# Side-chain changes in a nanobody against a ferritin-like diiron domain protein

The binder covers a largely helical surface of a ferritin-like diiron domain-containing protein from Cyanobacteriota. All structures are modeled, and every effect on binding is a prediction drawn from them rather than a measurement.

Target sequence, possibly a single domain of the protein: MTATGSERAMSNLEYDLLTALHHKAEAVKAYETYINDAQSMDSQPCVELFQKLREQDKQQAQEIRQHLQEVMQKGKM

Starting nanobody (VHH): QVQLQESGGGLVQPGGSLRLSCAASGSLDSDSIMGWYRQAPGKQRELVAAINSGGSAAYADSVKGRFTISRDNAKNTVYLQMNSLKPEDTAVYYCTAIDLDTVDLYWGQGTQVTVSS

Predicted complex (target, then binder):
């Protein structure tokens, strides 16, 4: 499959938003492991900390996604 | 659960070309971003290219004009055409997909690309 027409270069903003989204998604997945590790050590405070951090990153990922979608739909470079 | 299967890596001479393919199996949402990361020896992993379901594509500065990402939504497959390859493109290339409804990130196992005379 080959793209037809001109190849579009990534704007710095698109690159930054996409990179930030990947970082948040990666963190959300990592926190699942950290929660399991904290449970194995019977550390409820760490379980609660990682659960909180995971939820915050999920919410932030959704905000990034919304802005990325708008930038990619409106922007051509 | 989504699984990514990569193919197309290998050894190539400088100036050569390779085409990477990555097929997603399972239930990847049509509202997803697929892309390629690479990690060279001694370096951090970097985003190379990404494409959304509508076909809008983005590239790192280091590969602009040489690499082209494309996507076949019917097959849930992403491709990376790599032309004018340089020794500095040598890396393990990882396919990625983000399901935008769940914010689940999926990674392929990686395929080695080596550019050497």
């Amino acid at each position: 499959m080959t793209a037809t027409g001109s190849e579009r270069a990534m704007s710095n903003l698109e690159y930054d938003l996409l990179t930030a989204l990947h970082h948040k998604a990666e963190a959300v997945k990592a926190y699942e492991t950290y929660i399991n590790d904290a449970q194995s050590m019977d550390s409820q405070p760490c379980v609660e900390l990682f659960q909180k951090l995971r939820e915050q990153d999920k919410q932030q990922a959704q905000e990034i996604r919304q802005h990325l979608q708008e930038v990619m739909q409106k922007g051509k470079m | 659960q989504v699984q990514l299967q990569e193919s197309g890596g290998g050894l190539v001479q400088p100036g050569g070309s390779l085409r990477l393919s990555c097929a997603a199996s399972g239930s990847l949402d049509s509202d997803s971003i697929m892309g390629w990361y690479r990690q060279a020896p001694g370096k951090q992993r970097e985003l190379v290219a990404a494409i959304n379901s509508g076909g809008s594509a983005a590239y790192a500065d280091s590969v602009k004009g040489r690499f082209t990402i494309s996507r076949d939504n019917a097959k849930n497959t992403v491709y990376l055409q790599m032309n004018s390859l340089k020794p500095e493109d040598t890396a393990v290339y990882y396919c990625t997909a983000i399901d935008l409804d769940t914010v689940d990130l999926y990674w392929g196992q990686g395929t080695q690309v080596t550019v050497s005379s």

Numbering is sequential along each chain and follows no antibody scheme. Each design is made from, and compared with, the best so far, called the incumbent.

## T96S/L100D

Binder Thr96 and Leu100 lie in CDR3 and have no assignable contacts, because the starting design cannot be placed reliably on the target. With T96S/L100D, predicted binding stays about level. Trimming one side chain and making the other acidic leaves the placement unresolved, and neither change is kept.

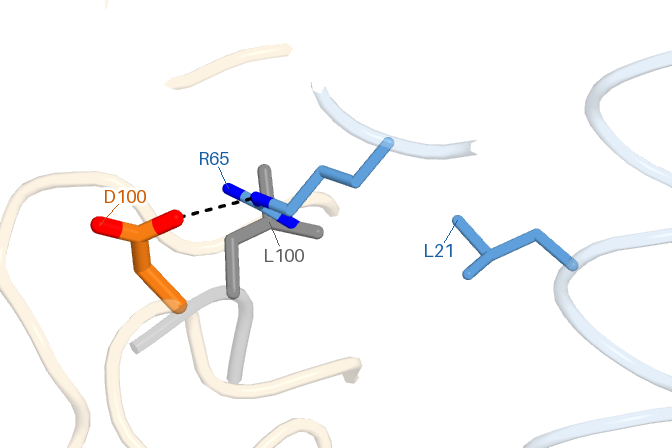
L100D near target Leu21 and Arg65, with the old side chain gray, the new one orange and target residues blue. The close-ups each come from a single predicted structure, whose polar contacts are dashed; the description keeps to bonds found in a majority of the models.

## S56R

Binder Ser56, in CDR2, likewise has no defined partner. Were the binder to take on S56R, the expected result would be no real change in binding. The long, positive side chain does not settle the pose by itself, and serine stays.

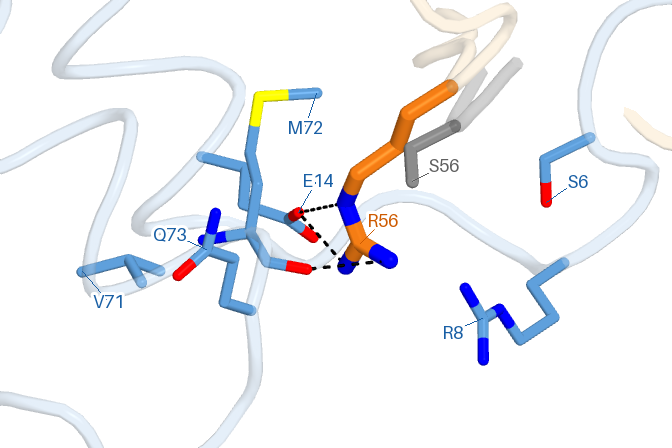
S56R with target Ser6, Arg8, Glu14, Val71, Met72 and Gln73.

## S53T

S53T adds a methyl group to CDR2 Ser53, whose contacts are also undefined. Predicted affinity afterward is essentially unchanged. Thr53 finds no consistent partner on the target and is not retained.

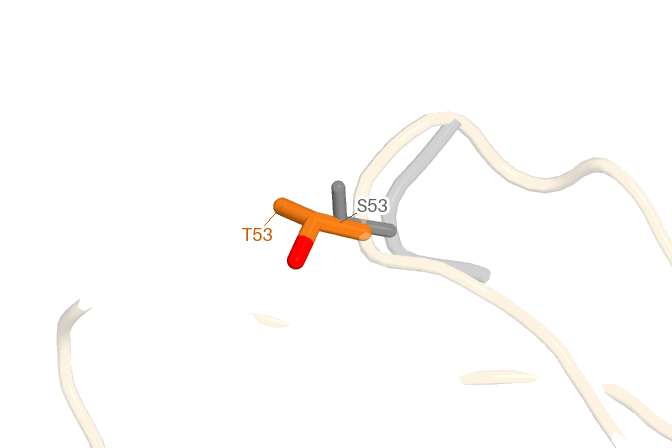
S53T, with no target residue near enough to draw.

## S56G

The binder is changed by S56G, removing the side chain of the still unplaced Ser56. No net effect on modeled binding follows. Gly56 only grazes target Arg8 and Met72, and the starting design remains the incumbent.

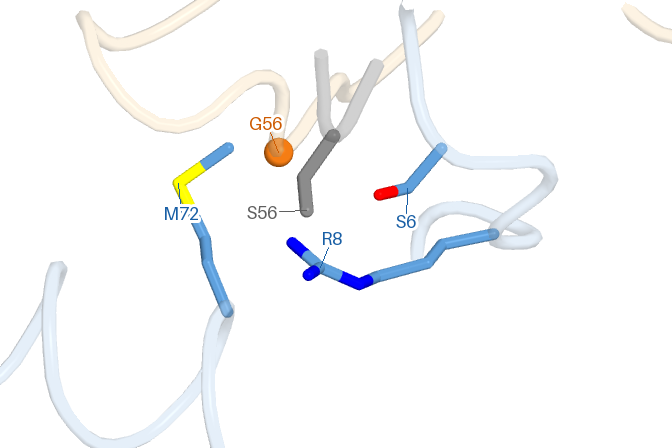
S56G with target Ser6, Arg8 and Met72.

## A58I

Binder Ala58 is a small CDR2 residue without established contacts. With A58I, predicted binding goes up, and this design becomes the incumbent. Ile58 rests against target Met10, Glu14 and Met72 in a pose that is now defined. The larger, branched hydrocarbon probably supplies a hydrophobic anchor that a methyl group cannot.

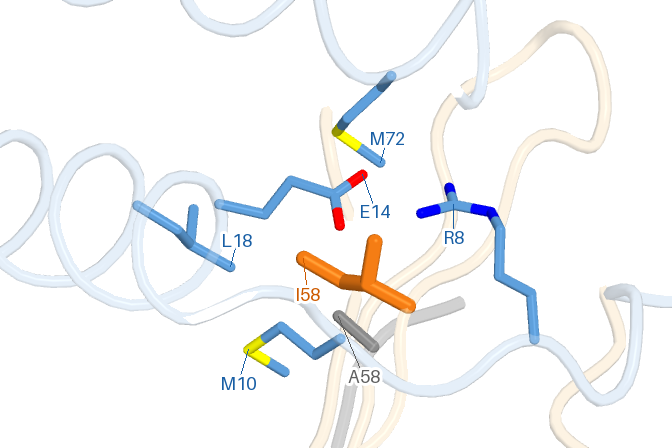
A58I with target Arg8, Met10, Glu14, Leu18 and Met72.

## I58H/V103W

Binder Ile58 touches target Met10, Glu14 and Met72, while CDR3 Val103 meets target Ala25, Ala61 and Gln62. Were the binder to adopt I58H/V103W, the result would be a predicted loss of binding. The placement becomes uncertain again, and the pair is dropped. Histidine may be too polar or tryptophan too bulky, but their effects cannot be separated.

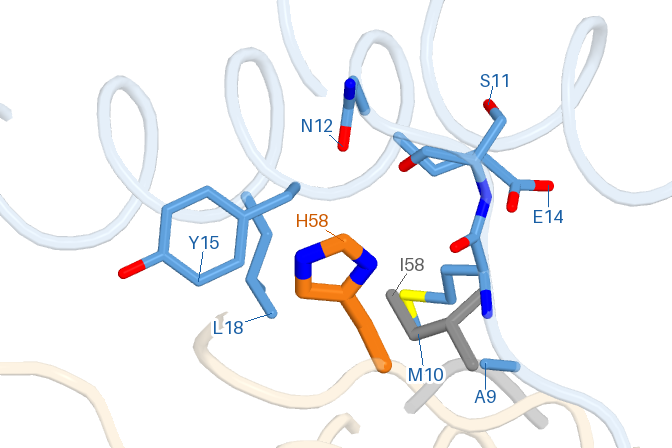
I58H with target Ala9, Met10, Ser11, Asn12, Glu14, Tyr15 and Leu18.

## I33V/S56R

CDR1 Ile33 lies against target Leu18, and CDR2 Ser56 against target Met72. Computed affinity after I33V/S56R is greatly improved, and both changes are carried forward.

The smaller Val33 still reaches Leu18. Arg56 forms a salt bridge with target Glu14, lies along target Met72 and Gly75, and hydrogen-bonds to the Gly75 backbone. The pose shifts, and binder residues 57 to 59 give up contacts with target Gly5 and Met10. In exchange, binder Ala60 and the Leu47 backbone engage target Tyr15, and binder Lys64 hydrogen-bonds to target Ser11.

Charge pairing and a better fit at Leu18 are both plausible contributors. Since S56R alone did nothing for the starting design, any benefit from arginine appears to depend on Ile58, Val33 or both.

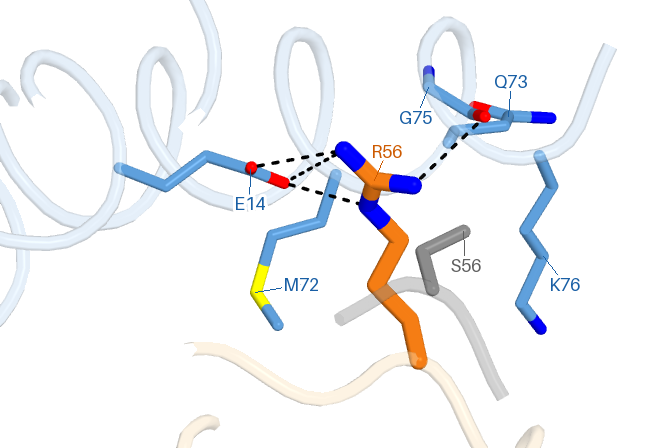
S56R with target Glu14, Met72, Gln73, Gly75 and Lys76.

## V103I

The binder is changed by V103I, lengthening a CDR3 valine that now touches target Leu21 and Ala61. What follows is enhanced predicted binding, and the design becomes the incumbent. Ile103 contacts target Ala61, Gln62 and Arg65, while binder Ile58 gains target Tyr15. The extra carbon probably helps cover the aliphatic stems of the glutamine and arginine.

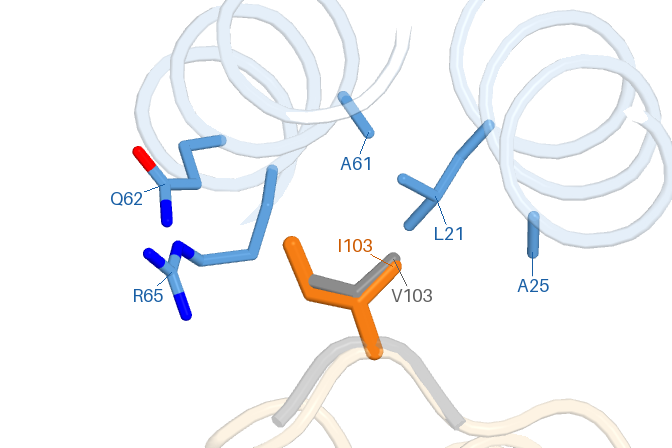
V103I with target Leu21, Ala25, Ala61, Gln62 and Arg65.

## Y59V

CDR2 Tyr59 makes only glancing contact with target Tyr15. With Y59V, modeled binding goes down, so tyrosine stays. In a shifted pose, Val59 touches target Glu7 and forms backbone hydrogen bonds with target Arg8 and Met10. However, binder Val33 leaves target Leu18, binder Ile58 and Ala60 leave target Tyr15, and binder Arg56 approaches the like charge of target Arg8. The new bonds apparently fail to repay the lost packing and possible repulsion.

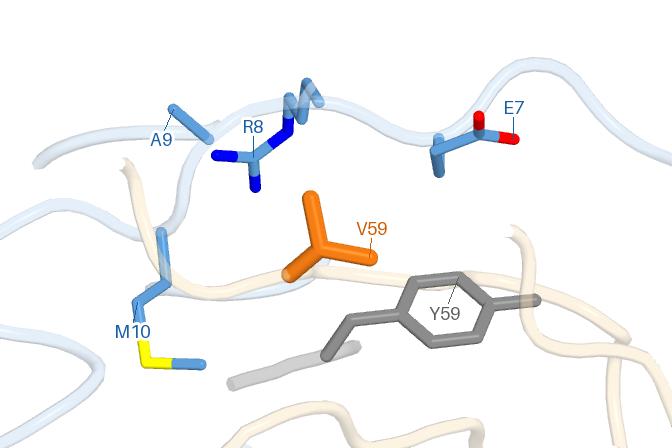
Y59V with target Glu7, Arg8, Ala9 and Met10.

## S32T

CDR1 Ser32 has no lasting contact with the target. Were the binder to take on S32T, little change in binding would be expected. Thr32 is equally unengaged, and although binder Arg56 picks up a hydrogen bond to the target Gly75 backbone, the incumbent stands.

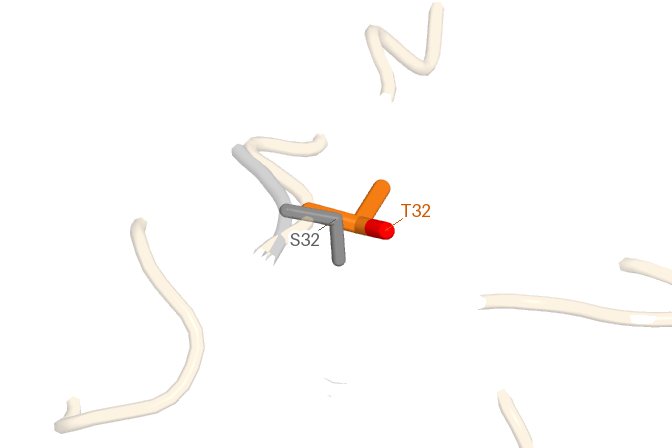
S32T, with no target residue within drawing range.

## I58A

I58A restores alanine where binder Ile58 now covers target Glu14, Tyr15 and Leu18. Predicted affinity afterward is sharply reduced, and isoleucine is retained. Ala58 merely brushes those residues and target Ser11, and framework Leu47 loses target Leu18 and Thr19. Gains elsewhere, including a salt bridge from binder Asp31 to target Arg65, do not compensate. This single change supports the view that hydrophobic bulk at position 58 anchors the interface.

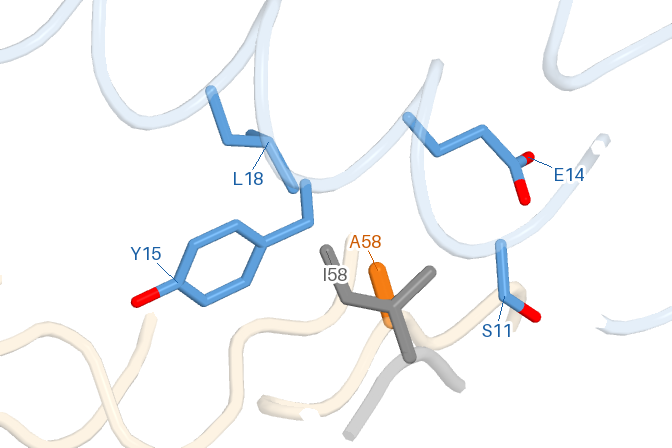
I58A with target Ser11, Glu14, Tyr15 and Leu18.

## I98L

The binder is changed by I98L, at a CDR3 residue resting on target Leu21 and His22. No net effect on computed binding follows. Leu98 keeps both partners, suggesting that either isomer fits, although binder Asp31 and Leu100 lose target Gln69. Ile98 stays.

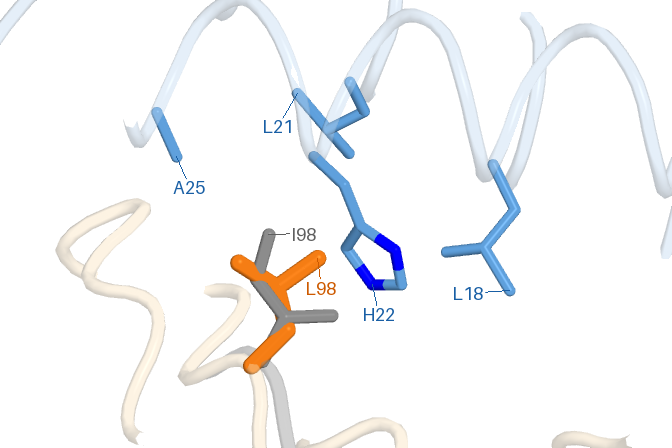
I98L with target Leu18, Leu21, His22 and Ala25.

## D31N

CDR1 Asp31 hydrogen-bonds to target Gln69. With D31N, predicted binding holds roughly steady. The neutral amide bonds to the same glutamine, so the negative charge seems dispensable. The incumbent keeps aspartate.

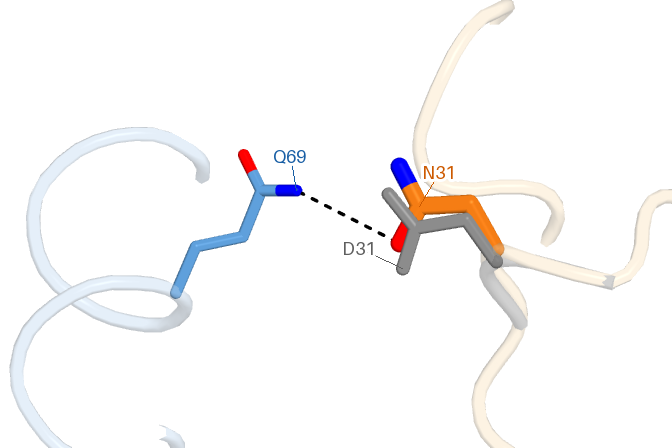
D31N with target Gln69.

## N52M/L100H

CDR2 Asn52 touches target Met72, while CDR3 Leu100 lies against target Arg65 and Gln69 and hydrogen-bonds to Arg65 through its backbone. Were the binder to adopt N52M/L100H, the result would be a large predicted loss of binding.

Met52 reaches target Leu68 as well as Met72, and His100 bonds to Arg65 but no longer covers Gln69. The pose shifts, creating some contacts but separating binder Asp31, Val33 and Leu47 from target Gln69, Leu18 and Thr19, respectively. Either new side chain could be displacing the binder, and neither is kept.

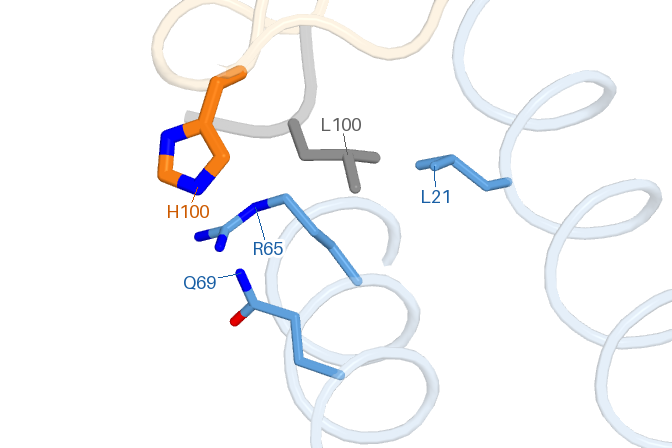
L100H with target Leu21, Arg65 and Gln69.

## S53T in the current incumbent

Binder Ser53 has no stable partner in the present pose. Modeled affinity after S53T is about the same. Thr53 also stays clear of the target, which probably explains the indifference, and serine remains.

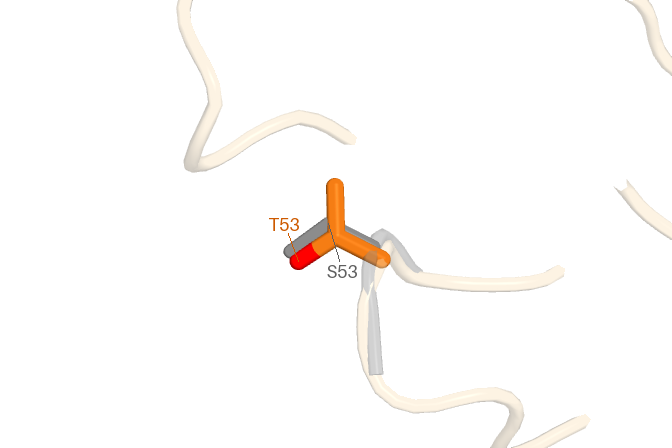
S53T, with no target residue close enough to appear.

## D29S/V33I

The binder is changed by D29S/V33I in CDR1, where Asp29 has no regular partner and Val33 meets target Leu18. What follows is a severe impairment of predicted binding, and both changes are discarded.

Ser29 remains unengaged and Ile33 still meets Leu18, so the local contacts do not explain the loss. Farther away, binder Ile103 gains target Ala25, but binder Leu47 loses target Thr19, and binder Leu100 loses its bond to target Arg65 and its packing on Gln69. Isoleucine may wedge the surfaces apart, consistent with the earlier I33V/S56R result, but neither design isolates position 33.

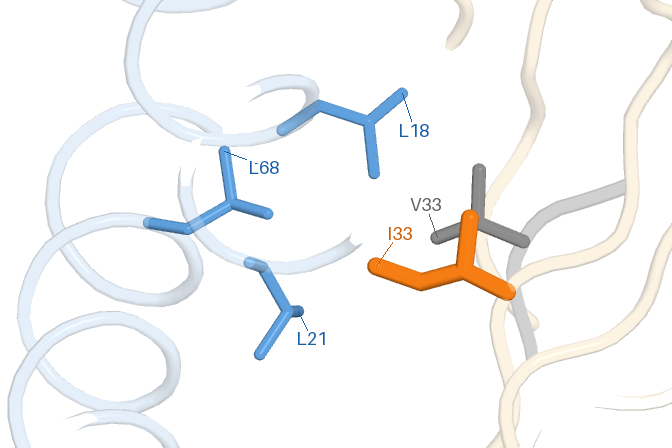
V33I with target Leu18, Leu21 and Leu68.

## I98F/L105M

In CDR3, Ile98 touches target Leu21 and His22, and Leu105 touches target His22 and Glu26. With I98F/L105M, computed binding goes down, and the incumbent stands. Phe98 adds target Ala25, but Met105 loses Glu26, and binder Asp31 and Leu100 part from target Gln69. Those Gln69 contacts also vanished with I98L at no evident cost, so ring bulk or poorer packing by methionine is a likelier cause.

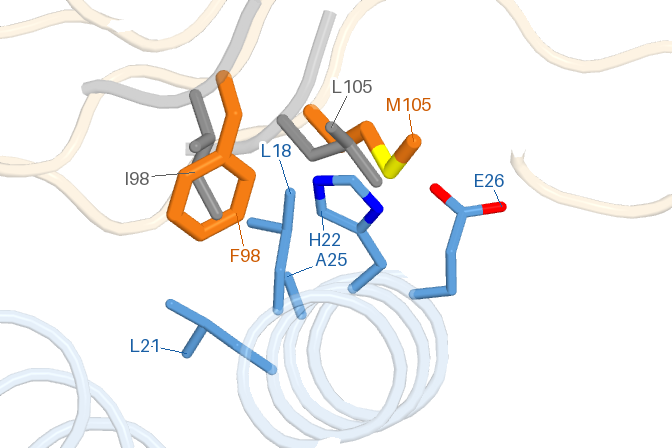
I98F/L105M with target Leu18, Leu21, His22, Ala25 and Glu26.

## I33V/S56R/A58I/V103I and the target's preferences

The best design overall carries I33V/S56R/A58I/V103I. It is predicted to bind far better than the start, with moderate confidence in the modeled interface.

Final sequence: QVQLQESGGGLVQPGGSLRLSCAASGSLDSDSVMGWYRQAPGKQRELVAAINSGGRAIYADSVKGRFTISRDNAKNTVYLQMNSLKPEDTAVYYCTAIDLDTIDLYWGQGTQVTVSS

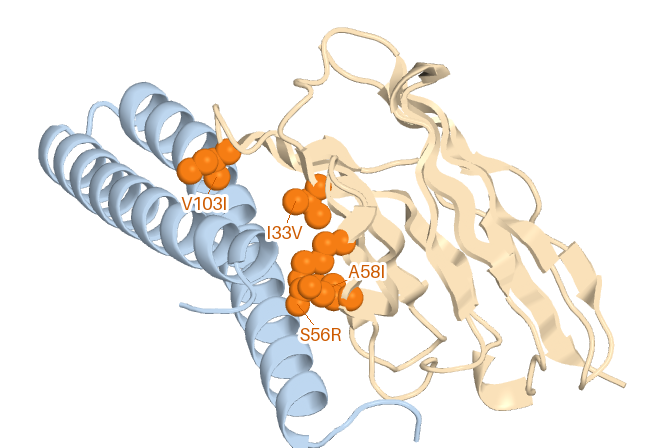
The final complex, with the target pale blue, the binder pale orange and side chains differing from the start as orange spheres.

The predictions favor medium-sized aliphatic side chains along the target helices. The best-supported choices are binder Ile58, over target Glu14, Tyr15 and Leu18, and binder Ile103, against target Ala61, Gln62 and Arg65. Binder Val33 on target Leu18 and binder Arg56 beside target Glu14 are favored as a pair. Binder position 98 accepts isoleucine or leucine, position 31 aspartate or asparagine, and positions 32 and 53 serine or threonine.

The framework also takes part, though no design tests these residues. Binder Leu47 covers target Tyr15, Leu18 and Thr19, and binder Tyr37 bonds to target His22. Binder Arg45 and Trp107 engage target Glu26, and binder Asp61 pairs with target Arg8.

The predictions disfavor alanine at binder position 58 and valine at 59, along with the pairs I58H/V103W, N52M/L100H, D29S/V33I and I98F/L105M. Above all, they favor preserving the packing around target Tyr15, Leu18 and Thr19 over trading it for new contacts elsewhere.